The target was a DUF1937 domain-containing protein from metagenomes.

Target sequence: MLYWITYYTKKGLKMKIKFRDGLWYFAHPYTCKDEDGNYILGGEEANFRLCCYRAAQLIERGFVIYAPIAHTHPIHLSYPQFVGQSVHDMWYELDNAFIQSAGFTGIILAPLWETSKGCIAEKEMFEGLGREIRHFDYVLNLAQEKWND

Starting antibody Fv, numbered sequentially along each chain: VH: QVQLVQSGGEVKKPGASVKVSCKASGYTLKYDSISWVRQAPGQGLEWMGWITGNNGIAKYAQKVQGRVSMTIDTHTSTANMELRSLRSDDTAVYYCAKKRIIIGDRPPEKPKMVWGQGTTVTVSS VL: DVVMTQSPLSLPVTLGQPASISCRSSQSLVNSDGNTFLSWFQQRPGQSPRRLIYKVSNRASGVPDRFSGSGSGTDFTLKISRVEAEDVGVYYCMQSTNLPYTFGGGTKVEIK

The two are predicted to dock like this:
Amino acid sequence: MLYWITYYTKKGLKMKIKFRDGLWYFAHPYTCKDEDGNYILGGEEANFRLCCYRAAQLIERGFVIYAPIAHTHPIHLSYPQFVGQSVHDMWYELDNAFIQSAGFTGIILAPLWETSKGCIAEKEMFEGLGREIRHFDYVLNLAQEKWND
Amino acid sequence: QVQLVQSGGEVKKPGASVKVSCKASGYTLKYDSISWVRQAPGQGLEWMGWITGNNGIAKYAQKVQGRVSMTIDTHTSTANMELRSLRSDDTAVYYCAKKRIIIGDRPPEKPKMVWGQGTTVTVSS
Amino acid sequence: DVVMTQSPLSLPVTLGQPASISCRSSQSLVNSDGNTFLSWFQQRPGQSPRRLIYKVSNRASGVPDRFSGSGSGTDFTLKISRVEAEDVGVYYCMQSTNLPYTFGGGTKVEIK
């Protein structure tokens, strides 16, 4: 089955994307800390926005992706009852349920994933499932099919 | 290693403003936090605030809130602190200090905090 | 703001003897991860401050092992096992668990 989307840029250019086979999990750092391990004010929001920007770049290259941070960050901020360490454990369990159930082809690791405990754990889960491991910078260099209008 | 070089000393009158710069030559401050710390003559260290290069968010100590502005210019690798409506008790040596920002949550084994040399600001009538 | 209280304010010491500086915070310095961001700084006469200890007990790069930090919650201690002439100066604790960051009032170490 062929999957195509068409979108228009702000300048009115018609763009067309042919989606690749498979479903990919996009692992991206979330918590941002200084070199002593202290939290950076606004760091999680900055990582969330960078994750969303990179996810858009992957979609333009035809990847069907799930970015857990893009999913969970807005939910977390919208529900004031979500406080404390047990909430972080809940997000890990939710992400794990997606990894086990959704039939992901593999994981795409964001730049600097090795600085994130979450990304490392997710990579190890995908390795244990025998799934593909890809790196963001590598997949961005792959050719994408474009439509001539 | 990165070094922080601060602007030269200044003499100001009460009511004026001062801008102290802190430059990291050959290095971008995009992934750094800069704290500003002052020390009045014969007194201890007083944290004035900090700013992050990655998102521009600043936080100021209550004592200077409303009179201080901090910026980072990543093109020139320069942090600036401006203190307005100067009073004689703002006479101090002003230091900048930096820590690196890690995009994740795994700190490096050997963190390094770097301090500038200090800038003397004298407020007298 | 978190108030940091150091004692003593002045600490005359004999060369080769131990020294101990106390720091107390007005509230717990333990963050949501269980980390405690309490640092110790040394300022020698005429110099910029230098970080000795971060996260309660970790020595910064290049800091001699005669410096050690300890404590938890609201009570912290910096120890110098054998004071040397180069250790003269003012020592500050600082908390960076809570914004705004705050320093203790300082402890002046001098040789008898």
């Amino acid at each position: 089955m062929l999957y195509w989307i068409t979108y228009y840029t702000k300048k009115g250019l018609k763009m067309k994307i042919k989606f690749r086979d498979g479903l990919w999990y996009f692992a991206h750092p979330y918590t941002c800390k200084d070199e002593d391990g202290n939290y950076i004010l606004g760091g999680e929001e900055a990582n969330f926005r960078l994750c969303c920007y990179r996810a858009a770049q992957l979609i333009e290259r035809g990847f069907v992706i799930y970015a857990p941070i893009a999913h969970t960050h807005p939910i977390h901020l919208s529900y004031p009852q979500f406080v404390g360490q047990s909430v972080h454990d809940m997000w890990y369990e939710l992400d794990n349920a997606f990894i086990q159930s959704a039939g992901f082809t593999g994981i795409i690791l964001a730049p600097l994933w090795e600085t994130s405990k979450g990304c490392i754990a997710e990579k190890e889960m995908f390795e244990g499932l025998g799934r593909e491991i890809r790196h963001f910078d590598y997949v961005l260099n792959l050719a994408q099919e474009k439509w001539n209008d | 290693q990165v070094q922080l070089v601060q602007s030269g000393g200044e003499v100001k009158k009460p009511g004026a403003s001062v801008k102290v710069s802190c430059k990291a030559s050959g290095y971008t401050l995009k992934y750094d936090s800069i704290s500003w710390v002052r020390q009045a003559p014969g007194q201890g260290l007083e944290w004035m605030g900090w700013i992050t290069g990655n998102n521009g968010i600043a936080k100021y100590a209550q004592k200077v809130q409303g009179r201080v502005s901090m910026t980072i210019d990543t093109h020139t690798s320069t942090a600036n602190m401006e203190l307005r409506s100067l009073r004689s008790d703002d006479t101090a040596v002003y230091y900048c200090a930096k820590k690196r920002i890690i995009i994740g949550d795994r700190p490096p084994e050997k963190p390094k905090m770097v301090w500038g040399q200090g800038t003397t600001v004298t407020v007298s009538s | 703001d978190v108030v940091m209280t150091q004692s003593p304010l002045s600490l005359p010491v004999t060369l080769g003897q131990p020294a101990s500086i106390s720091c107390r915070s007005s509230q717990s310095l333990v963050n949501s991860d269980g980390n405690t961001f309490l640092s110790w700084f040394q300022q020698r006469p005429g110099q910029s401050p230098r970080r000795l200890i971060y996260k309660v007990s970790n020595r910064a790069s290049g800091v001699p092992d005669r410096f050690s930090g300890s404590g938890s919650g609201t009570d912290f201690t910096l120890k110098i096992s054998r004071v040397e002439a180069e250790d003269v100066g003012v020592y500050y604790c600082m908390q960076s668990t809570n914004l705004p960051y705050t320093f203790g009032g300082g402890t002046k170490v001098e040789i008898k």

All structures and effects on binding described here were computed rather than measured.

Modeling suggested that, upon mutation of heavy-chain Lys99 to Arg, Arg106 to Glu and Lys112 to Arg, the binder lost much of its affinity. In the starting baseline, these CDR-H3 residues gripped separate patches: Lys99 formed salt bridges with target Asp34 and Asp36, Lys112 bonded through its backbone to target Glu35, and Arg106 lay against target Thr115, Lys117 and Ile120. The variant could not be placed reliably, leaving the cause unresolved, and the baseline was kept.

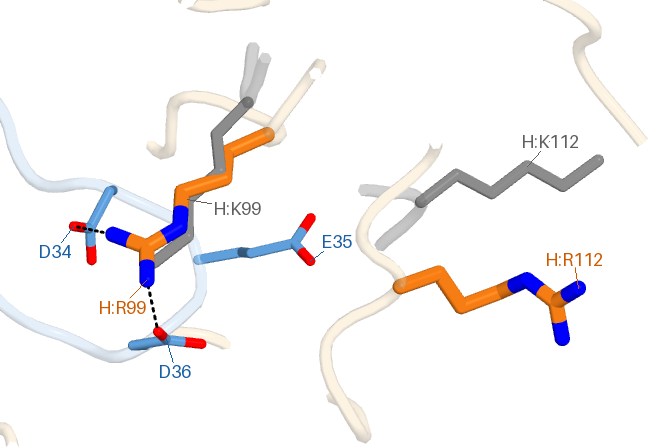
Heavy-chain Lys99 to Arg and Lys112 to Arg, with old side chains in gray, new ones in orange and target Asp34, Glu35 and Asp36 in blue. These views use one predicted model apiece and draw its polar contacts as dashes; a bond that most other predictions lack is treated as absent in the text.

The combination of heavy-chain Ile57 to Lys, Ile103 to Ser and Arg106 to Gly was predicted to be strongly unfavorable for binding. Ile57 in CDR-H2 had rested on target Leu41, and Ile103 in CDR-H3 on target Pro29 and Leu112. Replacing them with polar residues, while removing the Arg106 side chain, may have cost too much nonpolar contact, but no dependable pose emerged to support this. The variant was discarded.

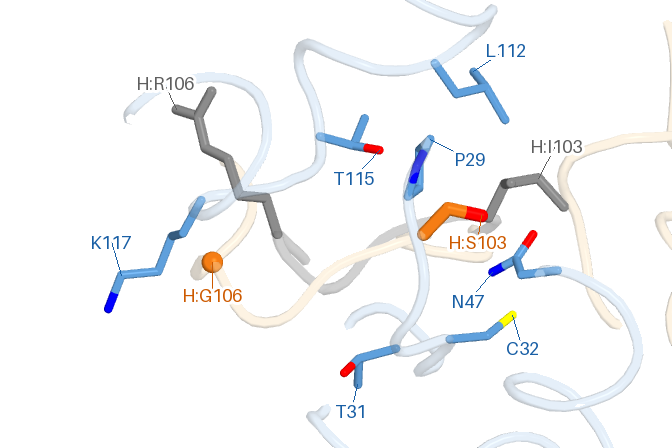
Heavy-chain Ile103 to Ser and Arg106 to Gly, with target residues including Pro29, Leu112 and Thr115.

Predicted binding with heavy-chain Pro111 to Ala worsened. This CDR-H3 proline had packed against target Glu35. Because proline restricts the backbone, it may also have helped shape the long loop, although the variant's pose was too uncertain to tell. Proline was retained.

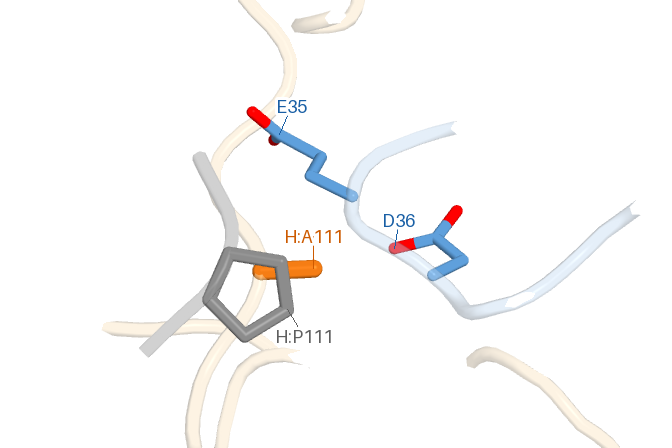
Heavy-chain Pro111 to Ala near target Glu35 and Asp36, with the variant laid onto the baseline pose.

Upon mutation of heavy-chain Ile102 to Phe, the modeled binder retained about the same affinity. The backbone hydrogen bond to target Lys33 survived, while the side chain exchanged target Thr115 for Glu35 as its packing partner. Light-chain Arg51 gained a salt bridge to that glutamate, but heavy-chain Asn55 lost its bond to target Leu41. The gains and losses apparently balanced, and the baseline stood.

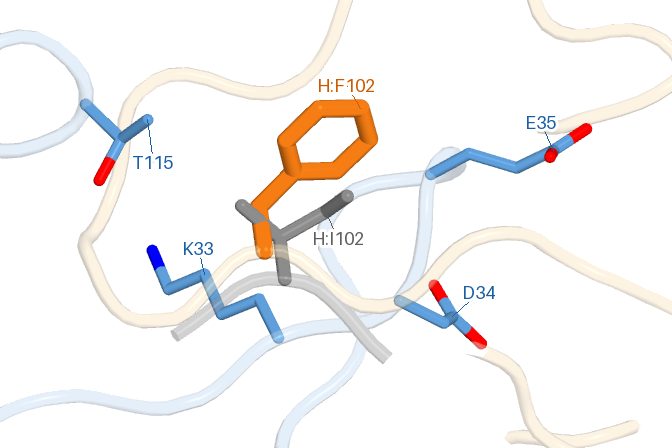
Heavy-chain Ile102 to Phe, with target Lys33, Asp34, Glu35 and Thr115.

Heavy-chain Arg106 to Ile was computed to be favorable for binding. Isoleucine kept the backbone hydrogen bond to target Thr115 and packed against Thr115, Ser116 and Lys117, giving up arginine's contacts with target Glu114 and Ile120. A compact, branched side chain probably suited this helical patch, and it also removed a positive charge beside the target lysine. This variant became the baseline.

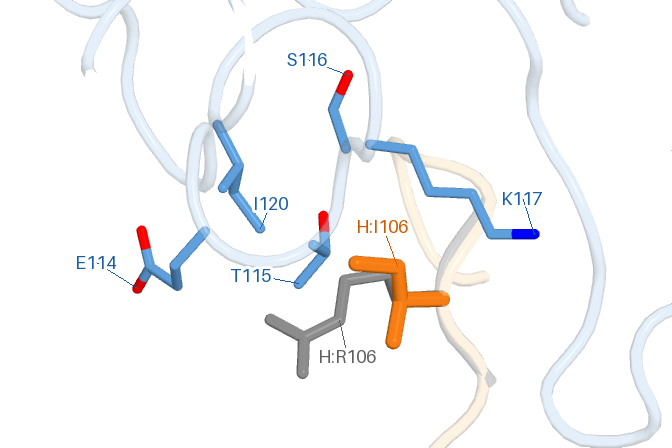
Heavy-chain Arg106 to Ile, with target Glu114 through Lys117 and Ile120.

With heavy-chain Gly104 to Asp, predicted binding worsened. The glycine backbone in CDR-H3 had hydrogen-bonded to target Lys33 and Thr115. Aspartate bonded instead to target Tyr30, Thr31 and Ser116, while heavy-chain Asn55 and Ile57 lost their hold on target Leu41. Making room for a side chain seemed to have shifted the binder at a cost that the new bonds did not repay. Glycine stayed.

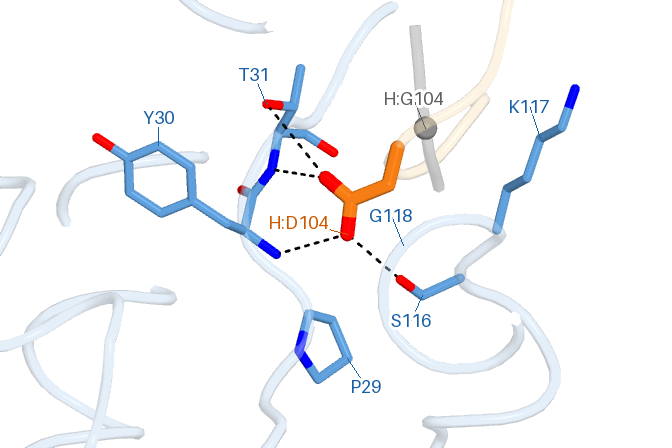
Heavy-chain Gly104 to Asp near target Tyr30, Thr31 and Ser116, with the old binder laid onto the new pose.

Modeling suggested that, upon mutation of heavy-chain Thr52 to Ser, the binder gained affinity. Either residue at this CDR-H2 position only grazed target Ile40. However, heavy-chain Trp50 now packed on that isoleucine, and light-chain Leu99 reached target Leu41. Removing a methyl group may have let the neighboring residues settle closer to this hydrophobic pair. Ser52 was carried forward.

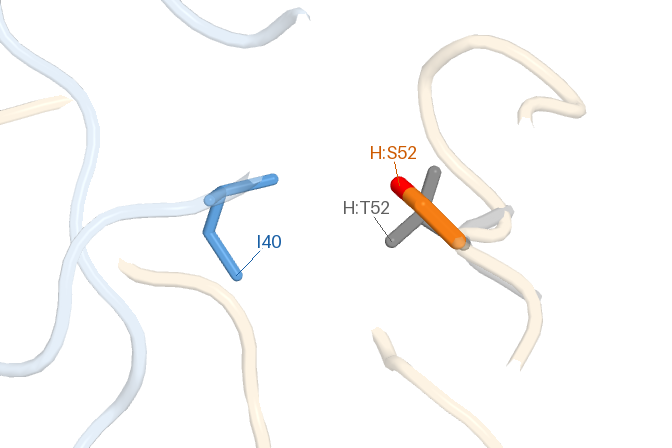
Heavy-chain Thr52 to Ser, with target Ile40.

Together, heavy-chain Ser52 to Tyr, heavy-chain Ile101 to Thr and light-chain Ser96 to Gly were unfavorable for predicted binding. Tyr52 packed against target Cys32 and Ile40, Thr101 still met Ile40, and Gly96 preserved the backbone bond to target Asn38. Yet heavy-chain Asn55 and light-chain Leu99 lost contact with target Leu41. The bulky tyrosine might have disturbed that fit, but its effect could not be separated from the others. The baseline was unchanged.

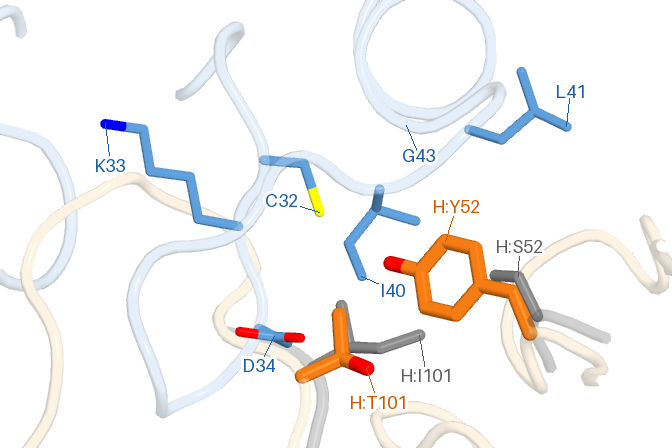
Heavy-chain Ser52 to Tyr and Ile101 to Thr, with target residues including Cys32, Ile40 and Leu41.

Computed binding with heavy-chain Gly104 to Glu worsened sharply. Like aspartate, glutamate bonded to target Tyr30, Thr31 and Ser116 in place of glycine's backbone bonds. The adjacent heavy-chain Ile103 also parted from target Asn47 and Leu112, suggesting that the side chain had dislodged the loop tip. The mutation was rejected.

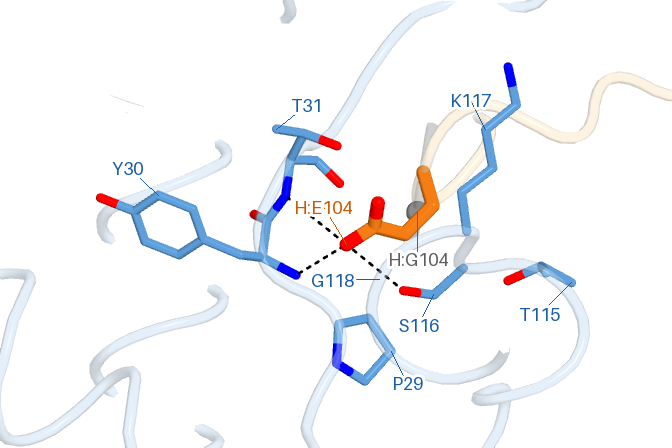
Heavy-chain Gly104 to Glu, with target residues including Tyr30, Thr31, Thr115 and Ser116.

Upon mutation of light-chain Asn35 to Ser, the binder was predicted to lose affinity. This CDR-L1 asparagine had only brushed target Gly37, and serine made no lasting contact. Nearby, light-chain Phe37 stopped packing against target Asp36, so the asparagine may have mattered indirectly, by supporting its own loop. It was kept.

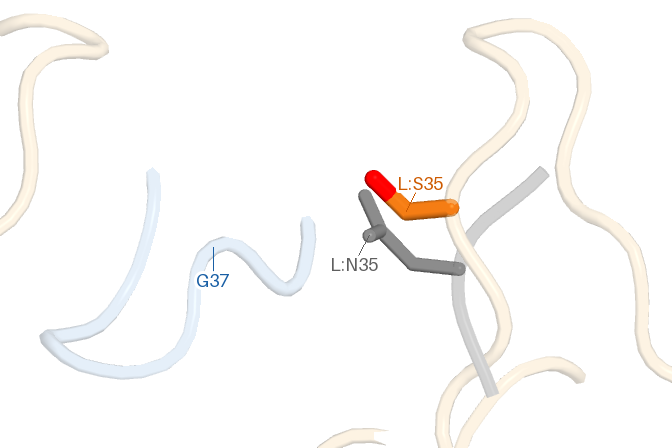
Light-chain Asn35 to Ser, with target Gly37.

The combination of heavy-chain Asn54 to Ile, Arg100 to Lys and Lys112 to Gln was modeled as favorable for binding. Ile54 turned a glancing CDR-H2 contact into packing against target Ile40, a plausible hydrophobic match. Lys100 and Gln112 each still bonded to target Glu35 through their backbones, which a change of side chain can leave intact. At target Leu41, heavy-chain Lys59 gained contact and light-chain Leu99 lost it. No mutation could be credited alone, and all three entered the baseline.

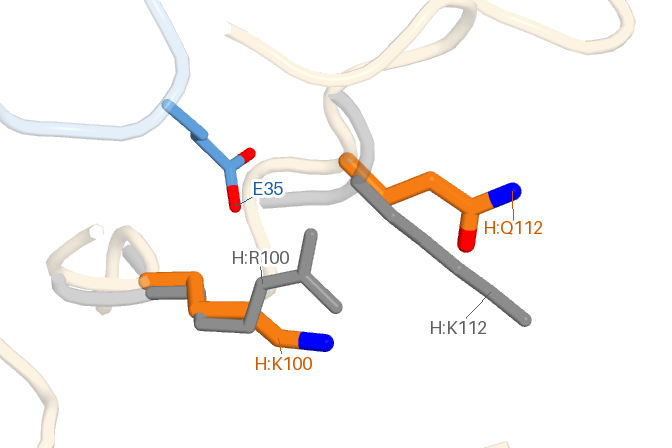
Heavy-chain Arg100 to Lys and Lys112 to Gln, with target Glu35.

Predicted binding with heavy-chain Gly104 to Leu worsened. Leucine packed on target Leu50 but forfeited the backbone bonds to target Lys33 and Thr115, while heavy-chain Ile103 moved from target Pro29 and Leu112 toward Ala46, Asn47 and Leu50. Since a nonpolar residue disrupted the loop as the acidic ones had, the difficulty was probably having a side chain here at all. Glycine again remained.

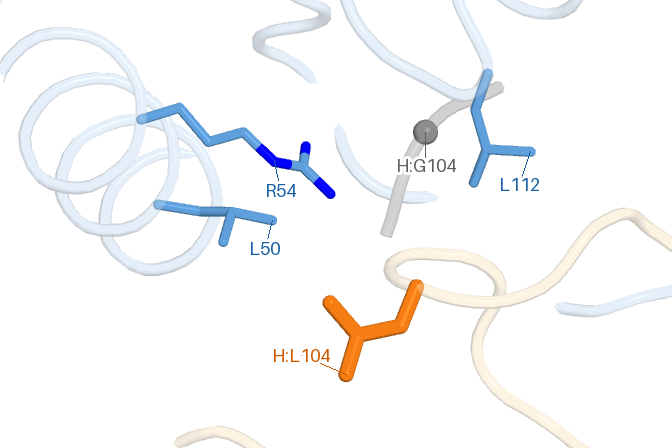
Heavy-chain Gly104 to Leu near target Leu50, Arg54 and Leu112, with the old binder laid onto the new pose.

Modeling suggested that, upon mutation of heavy-chain Asp105 to Arg, the binder lost a great deal of affinity. Aspartate had sat against target Thr31, Lys33 and Lys117 and bonded to the backbone of Thr115 and Lys117. Arginine held no stable contact, and heavy-chain Ile103 and Gly104 lost hydrogen bonds as well. A long, positive side chain was presumably ill suited to a site flanked by lysines. The variant was set aside.

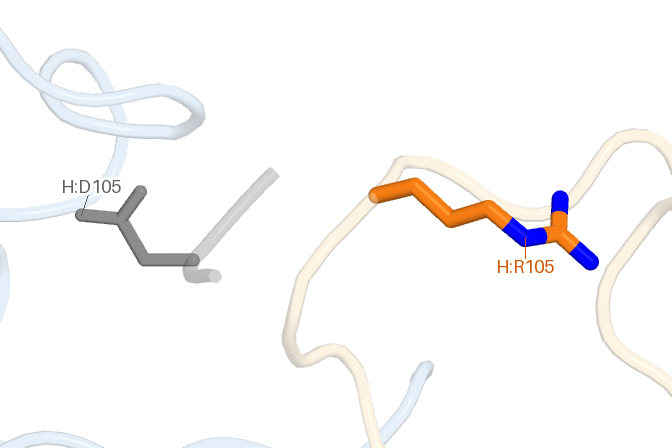
Heavy-chain Asp105 to Arg, with the old binder laid onto the new pose and no target residue near enough to be drawn.

Heavy-chain Ser52 to Thr, Ile101 to Phe and Ile106 to Ser were jointly very unfavorable for predicted binding. Thr52 remained at the fringe of the interface, and Phe101 added target Asp34 to its contact with Ile40. Ser106 still held target Thr115 but no longer packed on Ser116 or Lys117, and heavy-chain Asn55 and Lys59 released target Leu41. Undoing earlier gains at positions 52 and 106 may have contributed, though neither change was isolated here. The baseline was retained.

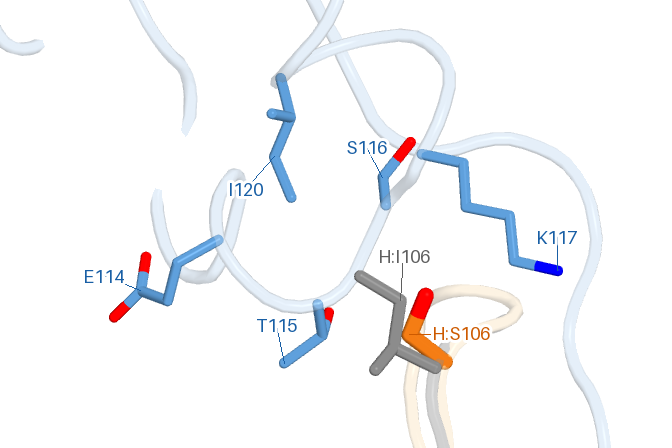
Heavy-chain Ile106 to Ser, with target Glu114 through Lys117 and Ile120.

With heavy-chain Asn55 to Asp, Ile102 to Met and Pro111 to Leu, computed binding worsened greatly. Asp55 kept a bond to the backbone of target Leu41 but lost the one to Gly42. Met102 left target Thr115 and lay along Lys33 through Glu35. Leu111 still packed on that glutamate, but heavy-chain Pro108 and Gln112 no longer engaged it. The result was consistent with a structural role for Pro111, although the other mutations could also have been responsible. None was adopted.

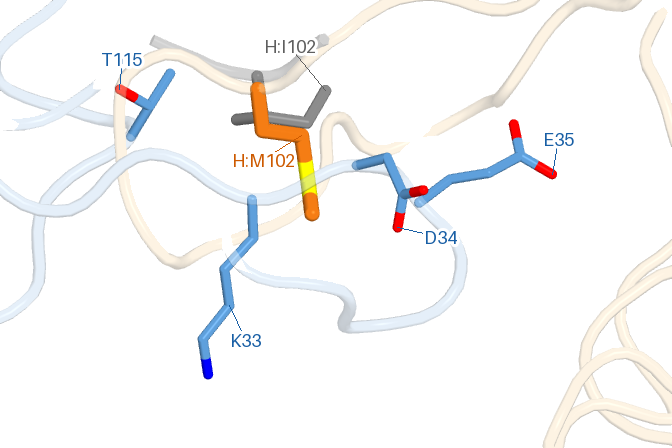
Heavy-chain Ile102 to Met, with target Lys33, Asp34, Glu35 and Thr115.

The best design thus carried heavy-chain Thr52 to Ser, Asn54 to Ile, Arg100 to Lys, Arg106 to Ile and Lys112 to Gln. Its predicted binding was far better than that of the starting antibody, and its interface was modeled with moderate confidence.

Final sequence: VH: QVQLVQSGGEVKKPGASVKVSCKASGYTLKYDSISWVRQAPGQGLEWMGWISGINGIAKYAQKVQGRVSMTIDTHTSTANMELRSLRSDDTAVYYCAKKKIIIGDIPPEKPQMVWGQGTTVTVSS VL: DVVMTQSPLSLPVTLGQPASISCRSSQSLVNSDGNTFLSWFQQRPGQSPRRLIYKVSNRASGVPDRFSGSGSGTDFTLKISRVEAEDVGVYYCMQSTNLPYTFGGGTKVEIK

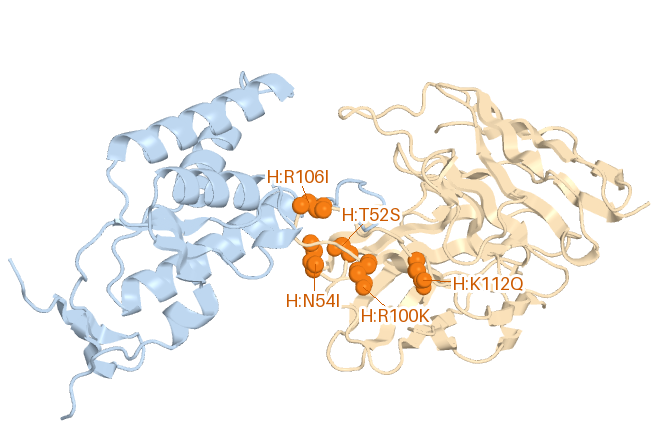
The final complex, with the target in pale blue, the binder in pale orange and side chains that differ from the start as orange spheres.

Overall, the predictions favored a CDR-H3 that bonded through its backbone to target Lys33, Glu35 and Thr115. On the heavy chain, this called for glycine at 104, aspartate at 105 between the target lysines, isoleucine at 106 and proline at 111, with Ile103 resting on target Pro29 and Leu112. Position 102 tolerated phenylalanine as well as isoleucine.

The preferred designs also covered target Ile40 and Leu41 with heavy-chain Trp50, Ile54, Ile57 and Ile101, alongside a small serine at 52 and hydrogen bonds from Asn55. Heavy-chain Lys99 and light-chain Arg51 supplied positive charge for target Asp36, and light-chain Asp33 paired with target Lys33, although these salt bridges were not tested individually. The clearest changes to avoid were adding a side chain at heavy-chain 104, placing arginine at 105, replacing Pro111 and shortening light-chain Asn35 to serine. New contacts were generally not favored when they came at the expense of the existing backbone hydrogen bonds.